Our target is a lysozyme inhibitor LprI N-terminal domain-containing protein from Rahnella.

Target sequence: MKTFTAILSLALLTGTVHAEVCTQNEATAADLAIDNLSTWKAIYDNYTAYKQCDDGSIAEGNSEAIARMFADKWKETGKLQSLIDRDPTFEEYVLRHIDSTLDTDDLTQIAKLSSHSCPTRNKPFCSKLFAAVQAVEKQD

Starting nanobody, numbered sequentially along the chain: QLQLVESGGGLVQAGGSMRLSCAASGSVSTPESGWHRQAPGKQRELVAAIFGRLIAYDDSVKGRFTISRDNTKNTVYLQMNSLKVEDTAVYYCARLVLSDLPKYYWGQGTQVTVSS

Structure prediction before any mutation:
């Protein structure tokens, strides 16, 4: 009976947890990537690669990219929902970026869209999105 | 539970002004208050909404319409200036209630007719 080495199985187990600190090279790459975050897939791929770098100016850039998607590309929210359905942790990441660094005009548009233009399939997410805007508004 | 009563509609000449009022009964907190309208043969559309301190308008009414609120009277207003024939519609006030699922409560509507 041939024995396959446990080394391959152990490598798979150790490779599935990403708890790394954001390196300087990763922070530079994350900062440069912000200008290319023009689809929900790009934002999701960025989240998987650089979520450990999501702080300071990088976090502000991520918030701006997410706000652009909601305010300017609302029709794409069905694609966001598909990503959330596969990876529920991404929902928390997206909602965290609805914050006080966003322009009042963008917050207003997001509140308007989530409450008045929400597709039926997305209604649970739209309620959370509207609540996130309200939480920012109440901080003042 | 929540009841909404509109008033202030009627006939007005183009270029004129009109103020709509919507009094709410009940103590239910509503994170959104607003006005919608429905012209003949068209879908109901948002005109203006208040989300806390945030105020949104449809582009077609910006600069002409003003939404405001008096919390002591639990009343929301729509001041409509520089009225156009295209503003002719039934105007509905609405409140969003967040409970198990988000739900809009609607008034019965008030007709606004703008004559040329």

Every structure here is computed rather than measured, and so is every effect on binding, which reflects how a model judges the predicted interface.

## Trial 1: S29T and R53K

We begin with S29T and R53K in the binder, and the predicted outcome for engagement of the target is essentially no change. Position 29, in CDR1, makes no steady contact as serine or threonine. In CDR2, R53 forms salt bridges with the target's E137 and D140. Lysine keeps the bridge to D140 and meets E137 through packing and a backbone hydrogen bond, so either positive side chain seems to suit this acidic patch. The starting design remains our baseline.

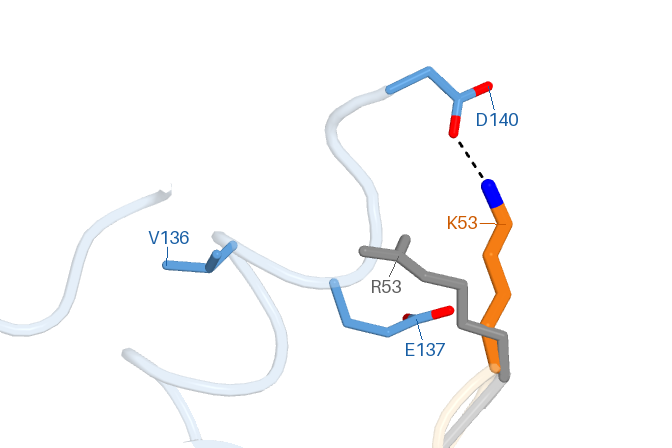
R53K beside target residues E137 and D140, with the old side chain in gray, the new one in orange and the target's residues in blue. Throughout, dashed lines are the polar contacts of just the one model drawn; a bond that most other predictions lack is treated as absent in the text.

## Trial 2: P102L

Our model estimates that P102L, in CDR3, boosts binding. The proline only grazes the target's S127, whereas leucine rests against S115, S127 and F130. Nearby, binder D100 gains a backbone hydrogen bond to S127, and binder L98 loses contact with F130. Leucine probably helps by reaching farther across this helical surface, and perhaps by relaxing the loop's backbone. We carry P102L forward.

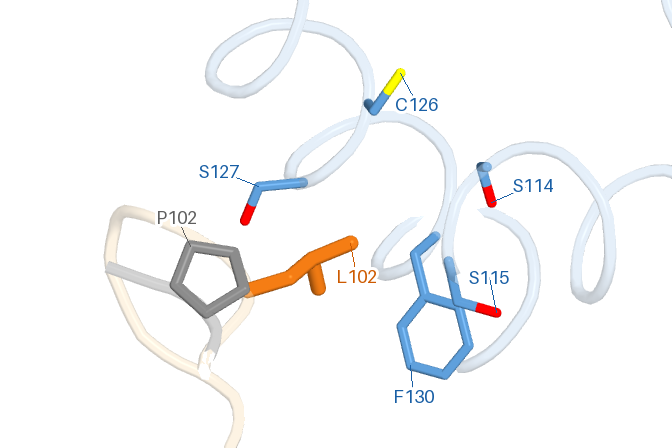
P102L with target residues S115, S127 and F130.

## Trial 3: E32T and G52K

If we edit the baseline by E32T and G52K, it is predicted to bind far less strongly. Binder E32 lies against the target's H116 and hydrogen-bonds to it, while G52 just brushes the target's E137. The variant cannot be placed reliably, so we have no new contacts to read. A lost hydrogen bond or crowding at position 52 could be responsible. We keep neither substitution.

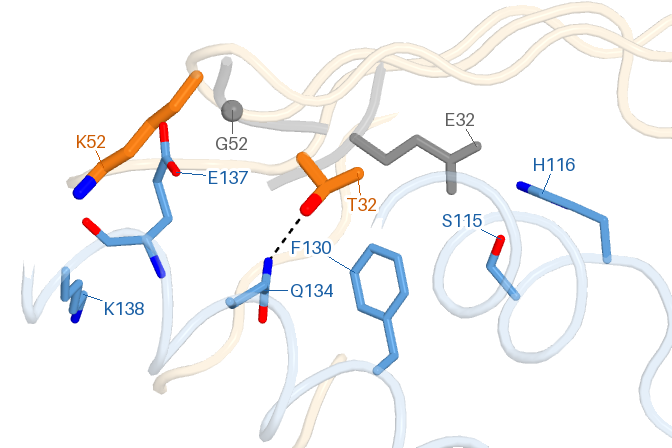
E32T and G52K with target residues including H116, Q134 and E137.

## Trial 4: P31A

For P31A, the computed outcome is about the same engagement as before. This CDR1 proline touches the target's F130 and Q134. Alanine keeps only F130, but binder L98 regains its own contact with that ring, which may compensate. Proline appears dispensable here, though with nothing gained, the baseline stands.

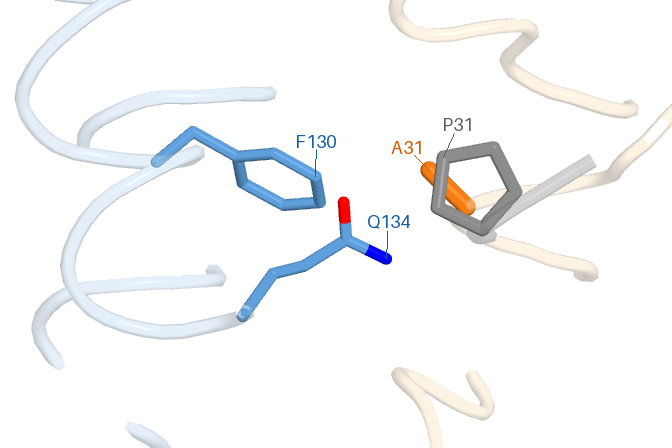
P31A next to the target's F130 and Q134.

## Trial 5: F51I and R53A

Our model estimates that F51I with R53A greatly diminishes binding. In the baseline, F51 sits among the target's A111, K112, H116 and F130, while R53 contacts E137 and D140, with a salt bridge to E137. We have removed an aromatic ring and a positive charge at once, and no dependable bound arrangement emerges. This trial alone cannot tell us which matters, and we return to the baseline.

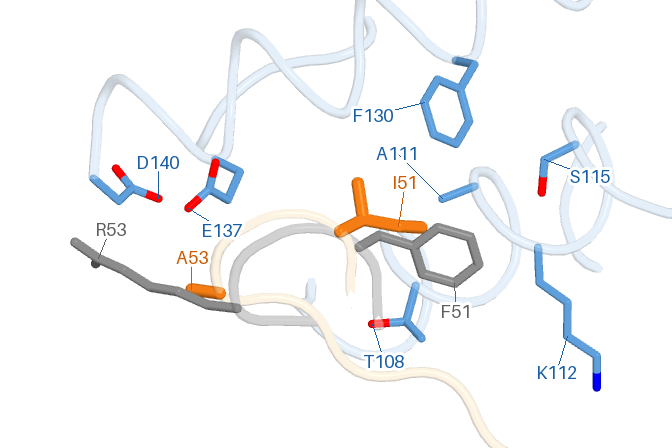
F51I and R53A with target residues including A111, K112, F130, E137 and D140.

## Trial 6: G52R and R53A

With G52R and R53A, the binder is expected to hold the target far less strongly. In effect, the arginine moves back one place, from a position that pairs with the target's E137 to one where glycine hardly reaches it. The model finds no convincing complex. Perhaps the charge has to project from position 53, or perhaps position 52 has no room for arginine. The baseline is unchanged.

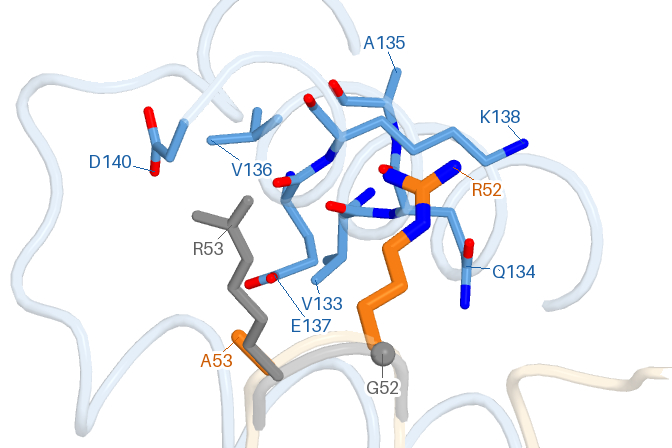
G52R and R53A laid onto the earlier design's pose, near target residues Q134, E137 and D140.

## Trial 7: F51I

Now take F51I alone: its predicted outcome is no real change in engagement. Isoleucine keeps the contacts with the target's A111 and F130 and gives up those with K112 and H116, while binder Y57 gains a backbone hydrogen bond to K112. So a branched hydrophobic side chain can serve here. That points to R53A, alone or in combination, as the likely trouble in trial 5. We stay with F51.

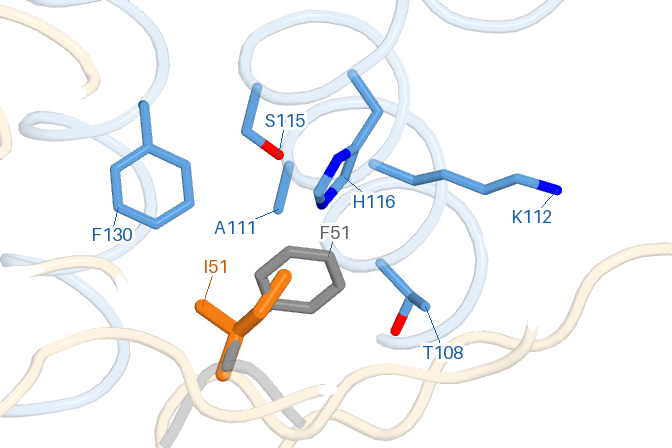
F51I among target residues A111, K112, H116 and F130.

## Trial 8: E32Q and L96Y

Our model estimates that E32Q and L96Y together boost binding by a wide margin. Position 32 changes partners: glutamate bonds to the target's H116, whereas glutamine lies against F130 and Q134 and hydrogen-bonds to Q134. A neutral amide can both donate and accept hydrogen bonds, and it plausibly sits beside an aromatic ring more comfortably than a carboxylate would.

In CDR3, L96 touches the target's F130, but the tyrosine has no steady contact in this structure. Binder P31 also leaves F130, and D100 loses its bond to the target's S127. The visible gains belong to Q32, yet we cannot divide the credit. Both substitutions enter the baseline.

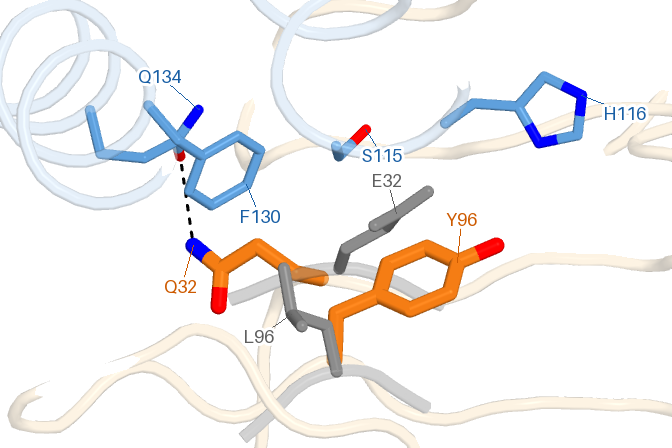
E32Q and L96Y with target residues S115, H116, F130 and Q134.

## Trial 9: R53K and K103E

If we add R53K and K103E, the binder is predicted to bind more strongly. K53 keeps the backbone hydrogen bond and packing with the target's E137 and also touches D140, though the arginine's salt bridge is gone. Position 103, in CDR3, has no steady contact before or after. Elsewhere, the binder's framework residue H36 gains a hydrogen bond to the target's H116.

Recall that R53K made no difference alongside S29T. The gain may therefore involve K103E or the altered background, and the contacts do not settle it. We carry both forward.

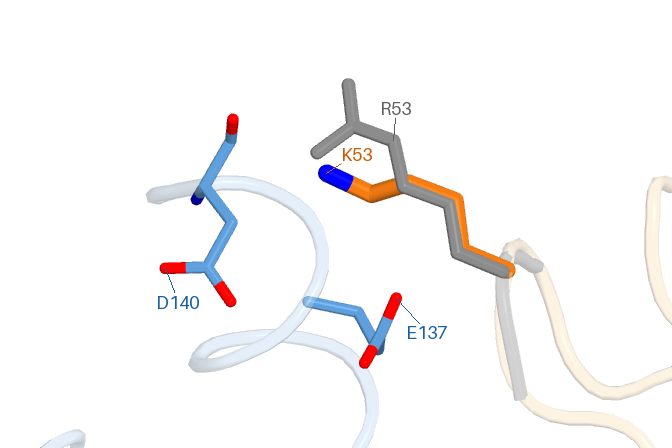
R53K beside the target's E137 and D140.

## Trial 10: F51L and Y96L

The modelled outcome of F51L and Y96L is a large loss of engagement. In the current baseline, Y96 does have a partner: it leans on the target's H116 and hydrogen-bonds to it. Leucine has no hydroxyl for that bond and touches F130 instead. At position 51, leucine keeps F130 but loses A111, K112 and H116.

The changes spread. Binder Q32 leaves the target's Q134 for a hydrogen bond to S115, and K53 stops packing against E137. New contacts from binder P31 to Q134 and from L98 to S127 apparently do not compensate. Since isoleucine was tolerated at 51, I suspect the missing tyrosine, but neither substitution is isolated. We keep the baseline.

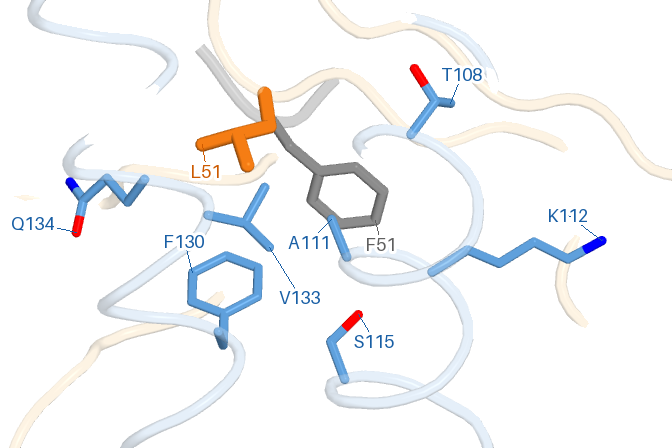
F51L with target residues including A111, K112 and F130.

## Trial 11: F51Y and L54V

Our model estimates that F51Y with L54V sharply diminishes binding, leaving no trustworthy placement on the target. Tyrosine adds a hydroxyl where F51 nestles against the target's A111 and F130. Valine shortens a CDR2 side chain that reaches the target's L107, T108 and E137. An unsatisfied polar group or a gap in the packing could each be costly. Neither substitution is retained.

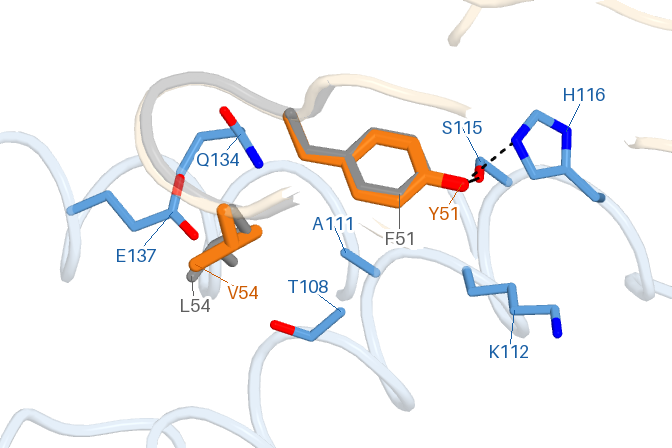
F51Y and L54V with target residues including T108, A111, K112 and E137.

## Trial 12: Q32D

Edited by Q32D, the binder is expected to bind far less strongly, and this time a single substitution is responsible. Q32 rests on the target's F130 and hydrogen-bonds to Q134; with aspartate, the model cannot settle on a complex. Aspartate is shorter, charged and unable to donate that kind of bond. Earlier baselines accommodated glutamate, so lost reach may matter as well as charge. Q32 stays.

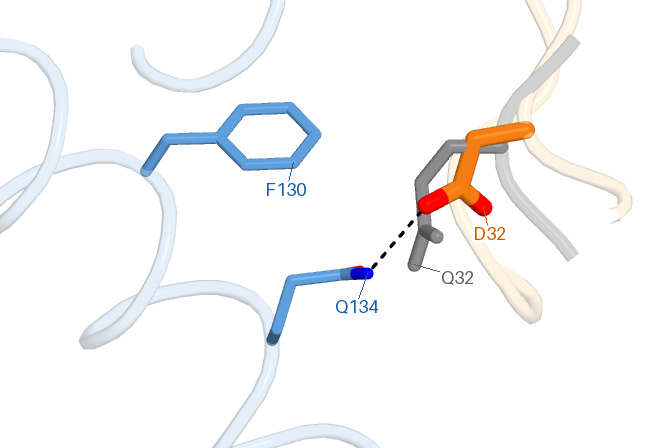
Q32D beside target residues F130 and Q134.

## Trial 13: L54K and L101Q

For L54K with L101Q, the predicted outcome is a large loss. Binder L54 lies against the target's L107, T108 and E137, and L101, in CDR3, covers the target's K123 and P124. Both leucines become polar, and the variant has no reliable bound structure. Lost hydrophobic packing at either site is a reasonable explanation, and we keep both leucines.

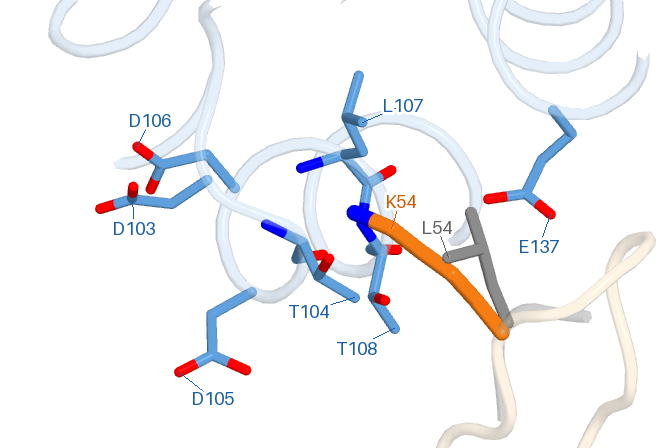
L54K laid onto the earlier design's pose, near target residues L107, T108 and E137.

## Trial 14: L54S and A56S

Our model estimates that L54S and A56S weaken binding severely. Serine at 54 removes most of the side chain that meets the target's L107 and T108, and serine at 56 adds a hydroxyl where alanine touches the target's K112. The new arrangement is too uncertain to interpret. Valine, lysine and serine at 54 have all accompanied large losses, which suggests that leucine matters, although each came with another substitution. The baseline holds.

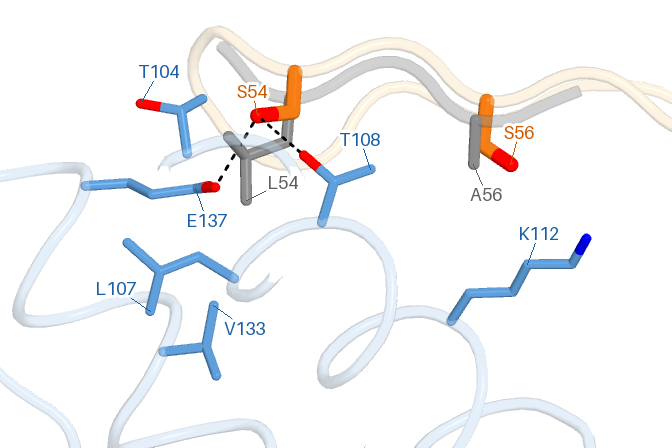
L54S and A56S with target residues including L107, T108, K112 and E137.

## Trial 15: F51D and I55T

If we make F51D and I55T, the binder is predicted to bind much more weakly, with no well-defined complex. I55 only skims the target's T108, whereas F51 spans A111, K112, H116 and F130. The likelier cause is therefore the small, charged aspartate in place of a broad nonpolar ring, though threonine may contribute. We set both aside.

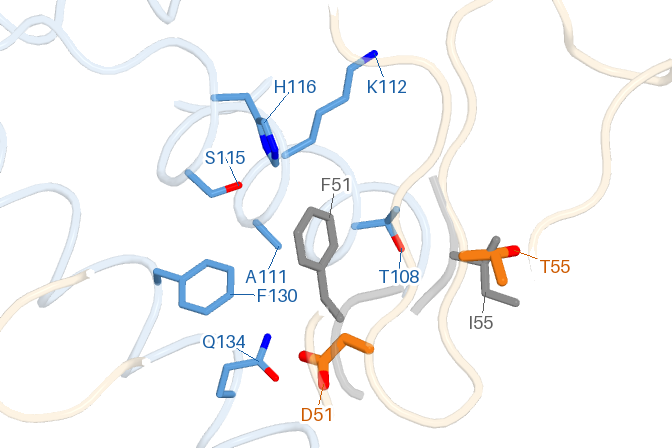
F51D and I55T laid onto the earlier design's pose, with target residues including T108, A111, H116 and F130.

## Trial 16: G52A and L101F

The computed outcome of G52A and L101F for engagement is a loss. Alanine at 52 makes only glancing contact with the target's Q134 and E137, and its neighbor K53 loses both its packing and its backbone hydrogen bond with E137. Phenylalanine at 101 gives up leucine's hold on the target's K123 and P124 and merely brushes S127. Binder H36 also loses its bond to the target's H116. The added methyl may shift CDR2, or the ring may fit CDR3's site poorly. We keep neither.

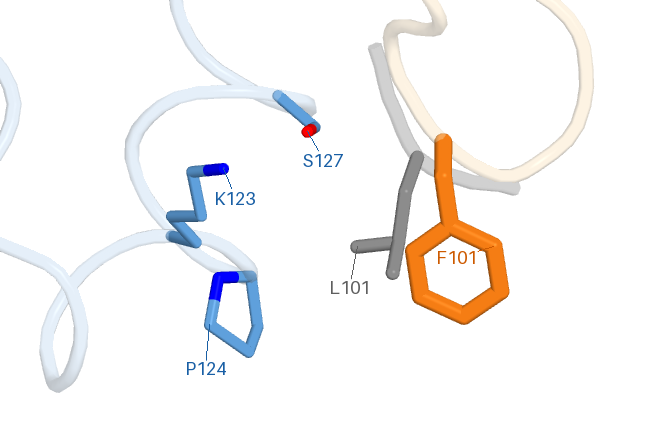
L101F with target residues K123, P124 and S127.

## What this target asks of a binder

The best design in the series carries E32Q, R53K, L96Y, P102L and K103E. It is predicted to bind far better than the start, with a confidently modelled interface.

Final sequence: QLQLVESGGGLVQAGGSMRLSCAASGSVSTPQSGWHRQAPGKQRELVAAIFGKLIAYDDSVKGRFTISRDNTKNTVYLQMNSLKVEDTAVYYCARYVLSDLLEYYWGQGTQVTVSS

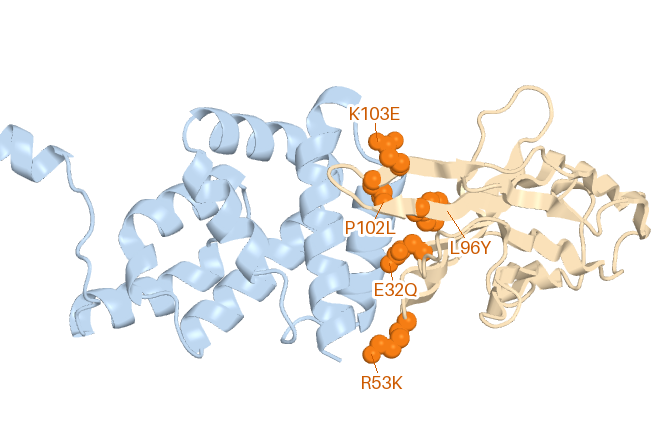
The whole final complex, with the target in pale blue, the binder in pale orange and the side chains that differ from the start as orange spheres.

So what do the predictions favor? First, hydrophobic side chains laid across the target's helices. The clearest case is leucine at binder position 102, against the target's S115 and F130. Phenylalanine at 51 sits by A111 and F130, where isoleucine also served in an earlier baseline. Paired substitutions suggest keeping leucine at 54, against L107 and T108, and at 101, against K123 and P124.

Second, they favor well-placed polar partners around that packing: glutamine at 32 for the target's Q134, tyrosine at 96 and histidine at 36 for its H116, and tyrosine at 104 for the backbone of its S115. Position 53 appears to want a long, positive side chain, lysine or arginine, beside the target's E137 and D140.

Finally, the predictions argue against aspartate at 32. With the caution that these changes came in pairs, they also argue against polar groups at 51, anything larger than glycine at 52, alanine at 53, shorter or polar side chains at 54, and glutamine or phenylalanine at 101.